The target is an archaeal protein adenylyltransferase: MELSKEEIIKTLEKHRSYLHSCGLRSISLFGSFASGDFSRKSDIDFLVEFQEGRGLFRDTTNVKEFLEKLFDRRIDIVKPTLIRDELKSDILEGKRYEAKI

The starting binder is an antibody Fv, numbered sequentially along each chain: VH: EVQLVESGPGLVQPSQSLSITCTVSGFSPTDYDDHWVRQSPGKGLEWLGVIDGDGLKNYNAAFISRLSITKDNSKSQVFFKMNSLQPNDTAVYYCDRLVYGEGYITYWGQGTLVTVSA VL: DVLMTQSPLSLPVSLGDQASISCRSSQTLQLSDDVNFLEWYLQKPGQSPKLLIYKASNRSYGVPDRFSGSGSGTDFTLKISRVEAEDLGVYYCFQAFQYPYTFGGGTKLEIK

Predicted starting complex, target first:
């Protein structure tokens, strides 16, 4: 069975301690997997917030590598403070599903 | 080839500020962290802070009150400023770019010696 | 801050010997079973440091396979299977697990 938004969120919550150790404060699913409009080759898009002083490329790369291994799929990590202005509305006001970590 | 070159003042009087420019040449990937490290005979290697390709930063708490790291991506330059220098700040100062890809690659500048007169 | 303690401080060798350098951290550097945020650097005389090993056991680009890193948690080892003249210098371990990042005090690899 293909991954669903419910399975993605459940899996993230199962690994909450690891995600916290990577420096995450929050993680939300958005994009095609959140809307249900995905294909076999769609990237999984996550909006993430890091703990204060974390979230440089070292942390982002570690999270991305872990999630790619976990879901066996390409992962796109977006940080809300770095979203380009033209994309903010689509990402921040669109469908998002936050994992409780 | 990515190359980093530090440009700094050499000699600094006590209580004055230190400014070092790290100029990056060559084609560099965009996923990177730029670190500042200093080396002195008494204290060895000390990590001072980091600024990444997106401008996010972190400073060593021991230096945070007097340290500022900024950058200008259009000029491929990273700027290091430290205030209130004392003789024990005498060291070789390095900039170091860590690039994330299929593995880690680092590019270190040659270092610039900064001497704070006693 | 995480204290990084290296031993020995000086390691005299003959060319062709195996060398082994130890690094201990005051706190765990382990994120997972496979991921430890420990790096090894070599500084040759008159040069800047150069990355050898990242994540405890991965060689950086261009590093010869005679260099190997191992260990986890708080205890790490760098091994050189056959020392060559170009390997002489000071070896530093470095933790990138928590801020501020910290270096070990160094181990000087030198000829007997």
């Amino acid at each position: 069975m293909e991954l669903s938004k419910e399975e993605i969120i459940k899996t993230l919550e199962k690994h909450r301690s690891y995600l916290h150790s990577c420096g995450l404060r929050s993680i939300s699913l958005f994009g095609s997997f959140a809307s249900g409009d995905f294909s076999r080759k769609s990237d999984i898009d996550f909006l993430v917030e890091f703990q204060e002083g974390r979230g440089l490329f070292r942390d982002t790369t570690n999270v991305k590598e872990f999630l790619e291994k976990l879901f066996d799929r390409r992962i796109d990590i977006v940080k809300p403070t770095l979203i380009r202005d033209e994309l903010k509305s689509d990402i921040l006001e669109g469908k998002r599903y936050e994992a409780k970590i | 080839e990515v190359q980093l070159v530090e440009s700094g003042p050499g000699l600094v009087q006590p209580s004055q500020s230190l400014s070092i420019t790290c100029t990056v040449s060559g084609f560099s990937p965009t996923d990177y962290d730029d670190h500042w490290v200093r080396q002195s005979p008494g204290k060895g290697l000390e990590w001072l802070g980091v600024i990444d390709g997106d401008g996010l930063k972190n400073y060593n708490a021991a230096f945070i009150s007097r340290l500022s790291i900024t950058k200008d991506n259009s000029k491929s330059q990273v700027f290091f400023k430290m205030n209130s220098l004392q003789p024990n700040d005498t060291a070789v100062y390095y900039c170091d770019r860590l690039v994330y890809g299929e593995g880690y690659i680092t590019y270190w500048g040659q270092g610039t010696l900064v001497t704070v007169s006693a | 801050d995480v204290l990084m303690t290296q031993s020995p401080l000086s390691l005299p060798v003959s060319l062709g010997d195996q060398a082994s350098i130890s690094c201990r951290s005051s706190q765990t550097l382990q994120l997972s079973d496979d991921v430890n945020f420990l790096e090894w650097y070599l500084q040759k005389p008159g040069q800047s440091p150069k990355l050898l090993i990242y994540k405890a056991s991965n060689r950086s680009y261009g590093v010869p396979d005679r260099f190997s890193g191992s260990g986890s948690g708080t205890d790490f080892t760098l091994k050189i299977s056959r020392v060559e003249a170009e390997d002489l210098g000071v070896y530093y371990c470095f933790q990138a697990f928590q801020y501020p990042y910290t270096f070990g005090g160094g181990t000087k690899l030198e000829i007997k």

The site spans a target loop, G53 to L56, and helical residues including Y18, F57, R58, N62 and E65. The heavy chain surrounds the target's hydrophobic L56 and F57, while the light chain meets its Y18 and pairs charges with its R58 and E65. All structures and binding changes here are computed, not measured. The starting binder is the current lead until a candidate beats it.

Does light K55Y leave binding unchanged?

Prediction: No, it falls sharply. The lysine hydrogen-bonds to target N62 and forms a salt bridge with target E65. Neutral tyrosine cannot keep that charge pair, a likely cause, though the candidate's placement is too uncertain to show new contacts.

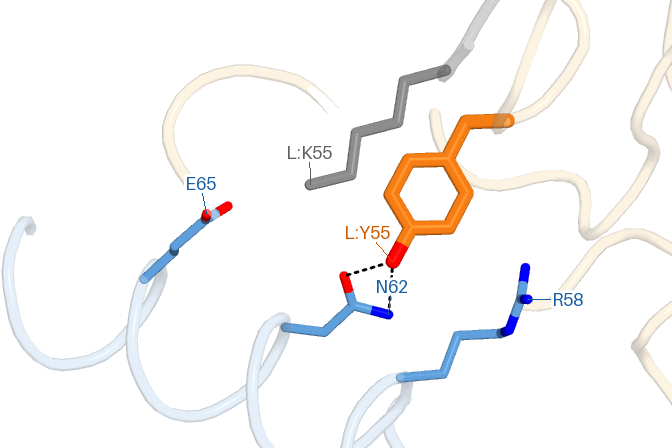
Light K55Y beside target R58, N62 and E65, with the old side chain gray, the new one orange and target residues blue. Each close-up shows one of several predicted models, with close polar atoms joined by dashes; some don't hold up in repeat predictions, and the text doesn't count them.

Where does the candidate with heavy L56V, heavy Y104W and light K55Y land relative to the current lead?

Prediction: Far below it. Heavy W104 rests against target R58, but heavy V56 loses target L82, and light Y55 again gives up the salt bridge and hydrogen bond. Heavy Y100 also leaves target T61.

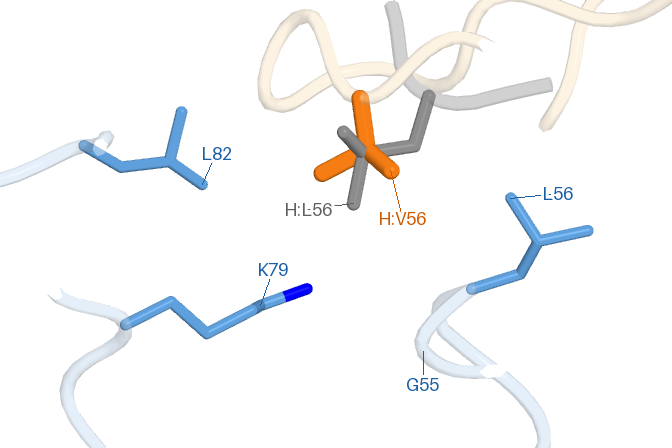
Heavy L56V with target G55, L56, K79 and L82.

How does binding shift, if at all, with heavy L56V alone?

Prediction: It shifts steeply downward. In CDR-H2, leucine spans target L56 and L82, whereas the shorter valine reaches only the first. In this setting, the lost hydrophobic contact seems costly.

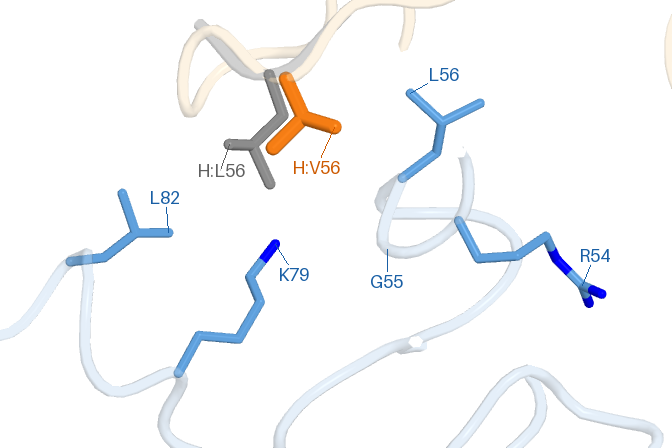
Heavy L56V with the target's R54 to L56 loop, K79 and L82.

Do heavy Y32I, D52E and Y100H together leave binding unchanged?

Prediction: No, it drops greatly. All three original residues touch target F57, heavy Y32 only faintly, and heavy D52 hydrogen-bonds to its backbone. The candidate cannot be placed reliably, so the cause stays open.

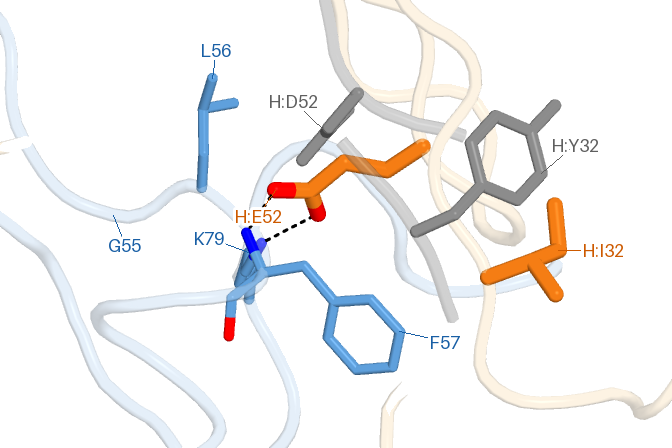
Heavy D52E and Y32I with target G55, L56, F57 and K79.

Where does heavy D54R land against the current lead?

Prediction: About on par. The aspartate lies against target F57 and L82. Arginine meets target T81 and L82 but brings a positive charge near target K79. Heavy D52 loses its backbone hydrogen bond while heavy L98 gains target F57 and R58, so gains and losses may cancel.

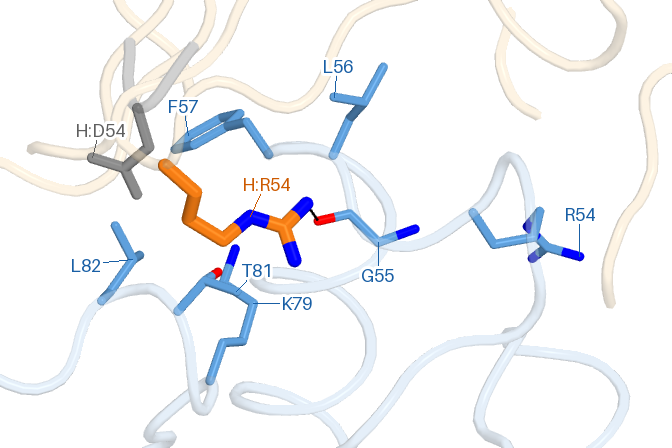
Heavy D54R with target F57, K79, T81 and L82.

Can you tell how binding shifts, if at all, with heavy L56V plus light F94M and Y101F?

Prediction: It shifts downward. Heavy V56 again misses target L82. In CDR-L3, light F101 settles against target R58, but light M94 and A96 lose touch with it. The valine may account for the decline, though these replacements are not separated.

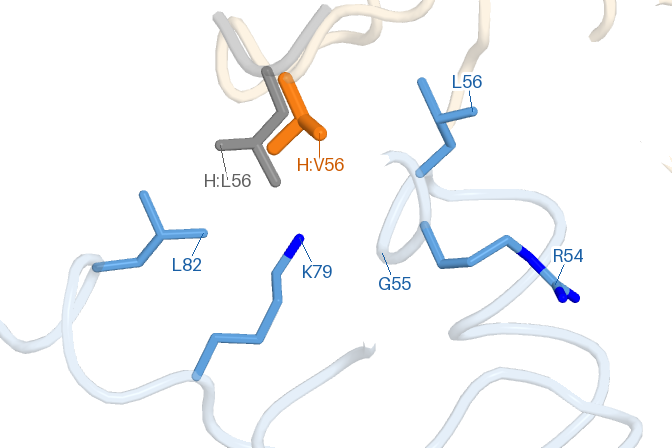
Heavy L56V with target G55, L56 and L82.

Do heavy L56V, heavy Y104W and light F37Q leave binding unchanged?

Prediction: No, it goes up, and this becomes the current lead. Heavy V56 trades target L82 for G55, heavy W104 grazes target R58 and T61, and light Q37 sits more loosely at target N62 than phenylalanine does. These contacts do not explain the gain. Still, a replacement that hurts alone can belong to a favorable combination.

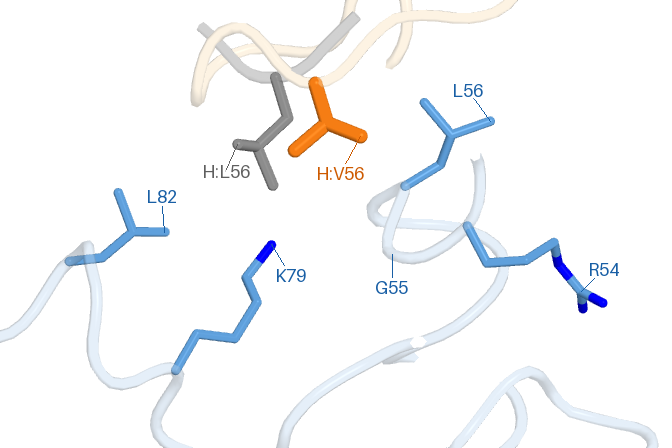
Heavy L56V with target R54, G55, L56 and L82.

Where does light Y101E land relative to the current lead?

Prediction: Above it, and it is carried forward. The CDR-L3 tyrosine only brushes target L56 and R58. Glutamate forms a salt bridge with that arginine, joining light E39. This second charge pair probably outweighs the loss of heavy D52's hydrogen bond to the target F57 backbone.

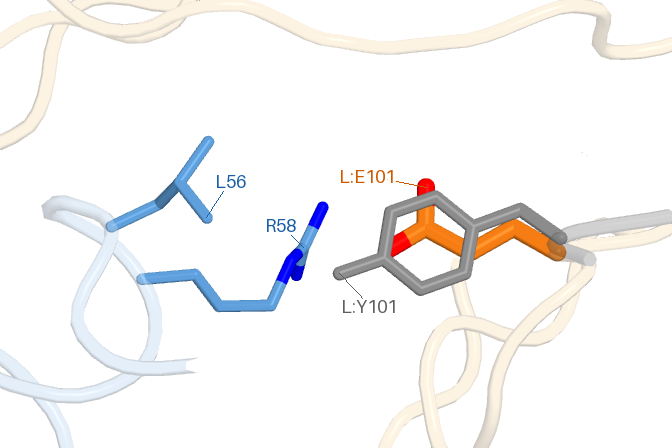
Light Y101E with target L56 and R58.

What shift in binding, if any, follows heavy N58D with light V35S and E39W?

Prediction: A large downward one. Heavy N58 hydrogen-bonds to the target G53 backbone, light V35 skims target Y18, and light E39 pairs with target R58. Swapping that acid for bulky tryptophan is a plausible cause, but no dependable pose emerges to support it.

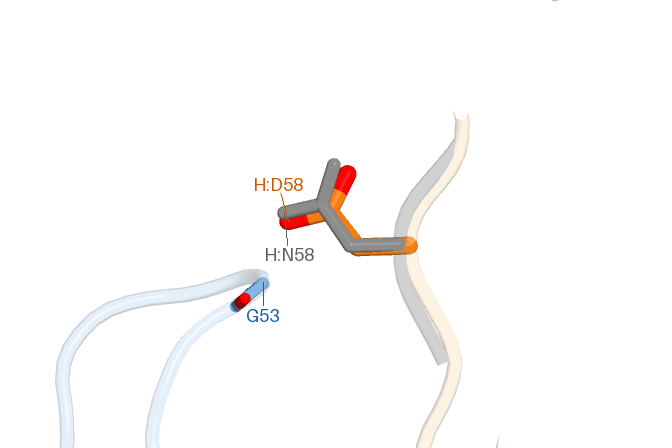
Heavy N58D near target G53, with the candidate laid onto the earlier design's pose.

Do heavy Y32A, I51V and Y100S leave binding unchanged?

Prediction: Yes, roughly. Heavy A32 loses a faint contact with target F57, and heavy V51 stays marginal at target L56. In CDR-H3, serine keeps target F57 but gives up the tyrosine's contacts with target R58 and T61. Heavy L98 now meets target F57 and R58, perhaps compensating.

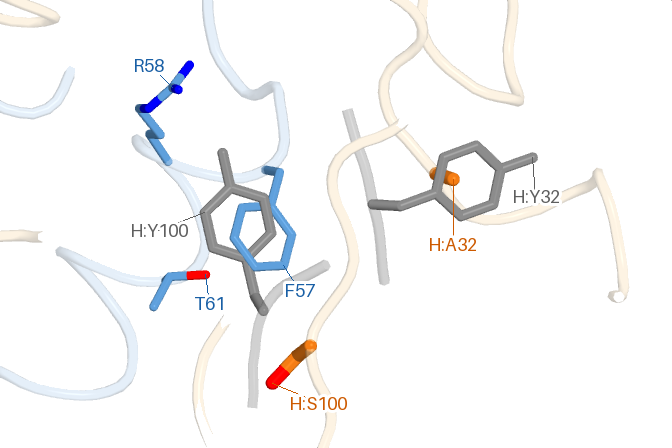
Heavy Y100S and Y32A with target F57, R58 and T61.

Where does heavy I51L with light L31V and D34Q land against the current lead?

Prediction: Far below it. Heavy L51 leaves target L56, while light V31 keeps target Y18 and adds S21. Neutral light Q34 loses the aspartate's salt bridge with target K69, and heavy D33 no longer nestles against target L56 and F57. Either loss could contribute.

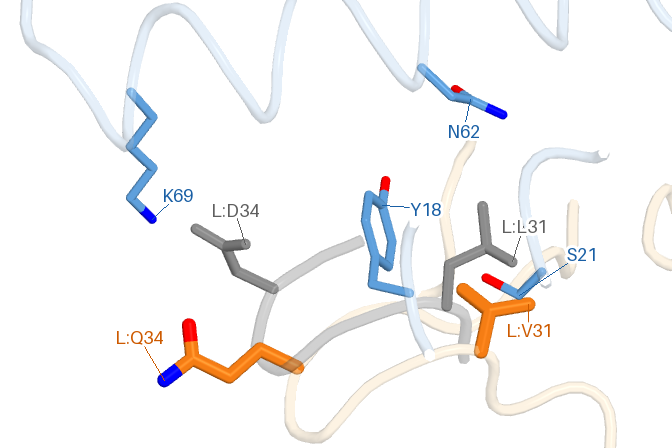
Light L31V and D34Q with target Y18, S21, N62 and K69.

How does binding shift, if at all, with heavy Y100W?

Prediction: It hardly shifts. Like serine, tryptophan keeps only target F57, and heavy L98 again takes up target F57 and R58. Side-chain size alone seems to matter little here.

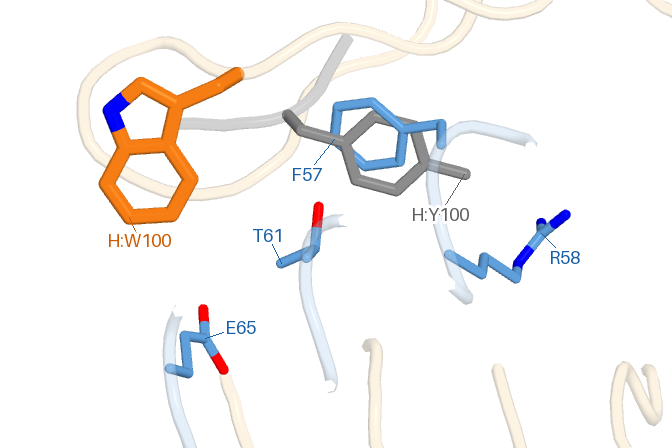
Heavy Y100W with target F57, R58, T61 and E65.

Do heavy I51V, heavy Y100Q and light S32G leave binding unchanged?

Prediction: No, it rises, and all three join the current lead. Heavy V51 still skims target L56, heavy Q100 keeps only target F57, and light G32 loosens contact with target Y18. Heavy L98 engages just as it does with serine or tryptophan at heavy 100, so the contacts leave the advantage unexplained.

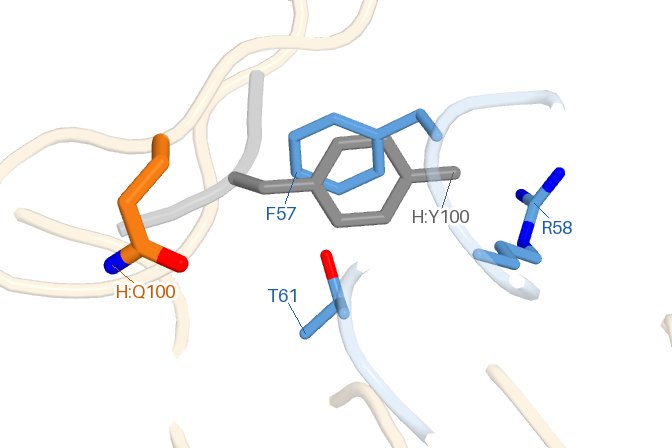
Heavy Y100Q with target F57, R58 and T61.

Where does the candidate with heavy H35W, D54M and W104D land relative to the current lead?

Prediction: Far below it. Heavy W35 presses closer to target R58, but heavy M54 loses the salt bridge that aspartate now makes with target K79. Heavy D104 abandons the tryptophan's contacts with target F57, R58 and T61, and heavy L98 disengages too. Uncovering this patch may be the main cost.

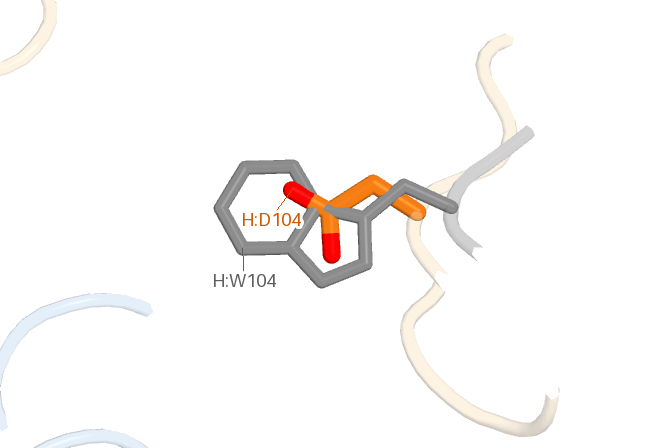
Heavy W104D, with the old binder laid onto the new pose and no target residue close enough to draw.

Can you tell how binding shifts, if at all, with light D34Y, K55T and A96Q?

Prediction: It shifts downward. Light Y34 exchanges the salt bridge to target K69 for contact with target Y18 and F66. Light T55 loses target N62 and E65, while light Q96 stays against target R58. The added aromatic contact apparently cannot make up for the missing charge pairs.

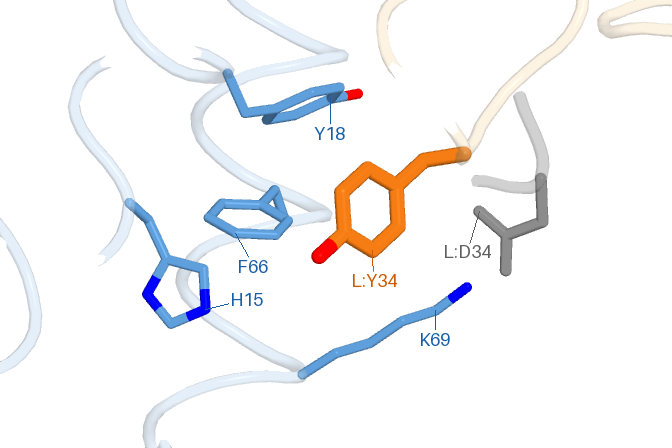
Light D34Y with target H15, Y18, F66 and K69.

Does heavy D54Q leave binding unchanged?

Prediction: Yes, essentially. Glutamine stays against target L82 but gives up the salt bridge with target K79. Since arginine is also tolerated in the starting binder, this position seems not to need an acid.

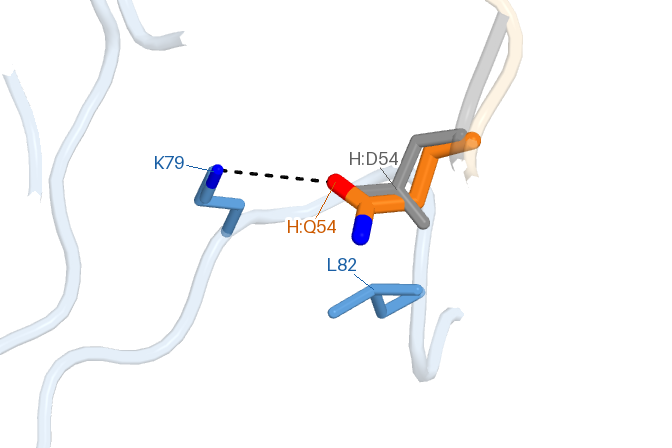
Heavy D54Q with target K79 and L82.

Where does heavy V50A with light E39Q and A96H land against the current lead?

Prediction: Far below it. The smaller heavy A50 scarcely reaches target L56, light Q39 loses the salt bridge to target R58, and light H96 lies against that arginine. Heavy D33 gains a salt bridge to it, but heavy W104 leaves target F57 and T61. The damage may be shared.

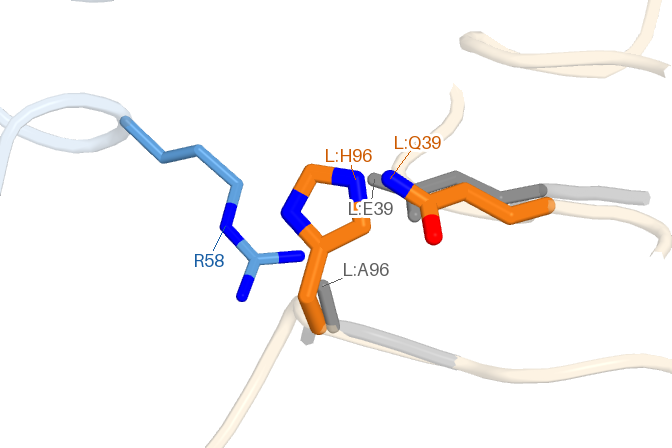
Light A96H and E39Q with target R58.

The best design carries heavy I51V, L56V, Y100Q and Y104W with light S32G, F37Q and Y101E. It has a confidently modelled interface and is predicted to bind far better than the start: VH: EVQLVESGPGLVQPSQSLSITCTVSGFSPTDYDDHWVRQSPGKGLEWLGVVDGDGVKNYNAAFISRLSITKDNSKSQVFFKMNSLQPNDTAVYYCDRLVQGEGWITYWGQGTLVTVSA VL: DVLMTQSPLSLPVSLGDQASISCRSSQTLQLGDDVNQLEWYLQKPGQSPKLLIYKASNRSYGVPDRFSGSGSGTDFTLKISRVEAEDLGVYYCFQAFQYPETFGGGTKLEIK

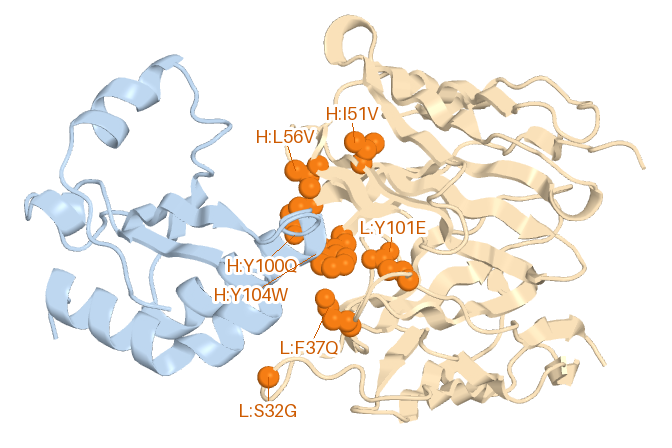
The final complex, with the target pale blue, the binder pale orange and side chains that differ from the start as orange spheres.

The predictions favor complementary charges on the light chain: acids at light 39 and 101 for target R58, lysine at light 55 for target N62 and E65, and aspartate at light 34 for target K69. Single replacements support light 55 and 101, while the evidence for light 34 and 39 comes only from combinations.

They also favor hydrophobic cover over target L56 and F57, supplied by heavy V50, V56, L98 and W104, with heavy D33 and N58 hydrogen-bonding to the target backbone. Heavy 54 and 100 accept varied side chains. Avoid removing the light-chain charge pairs, combinations that strip cover from target F57, and shortening heavy L56 on its own.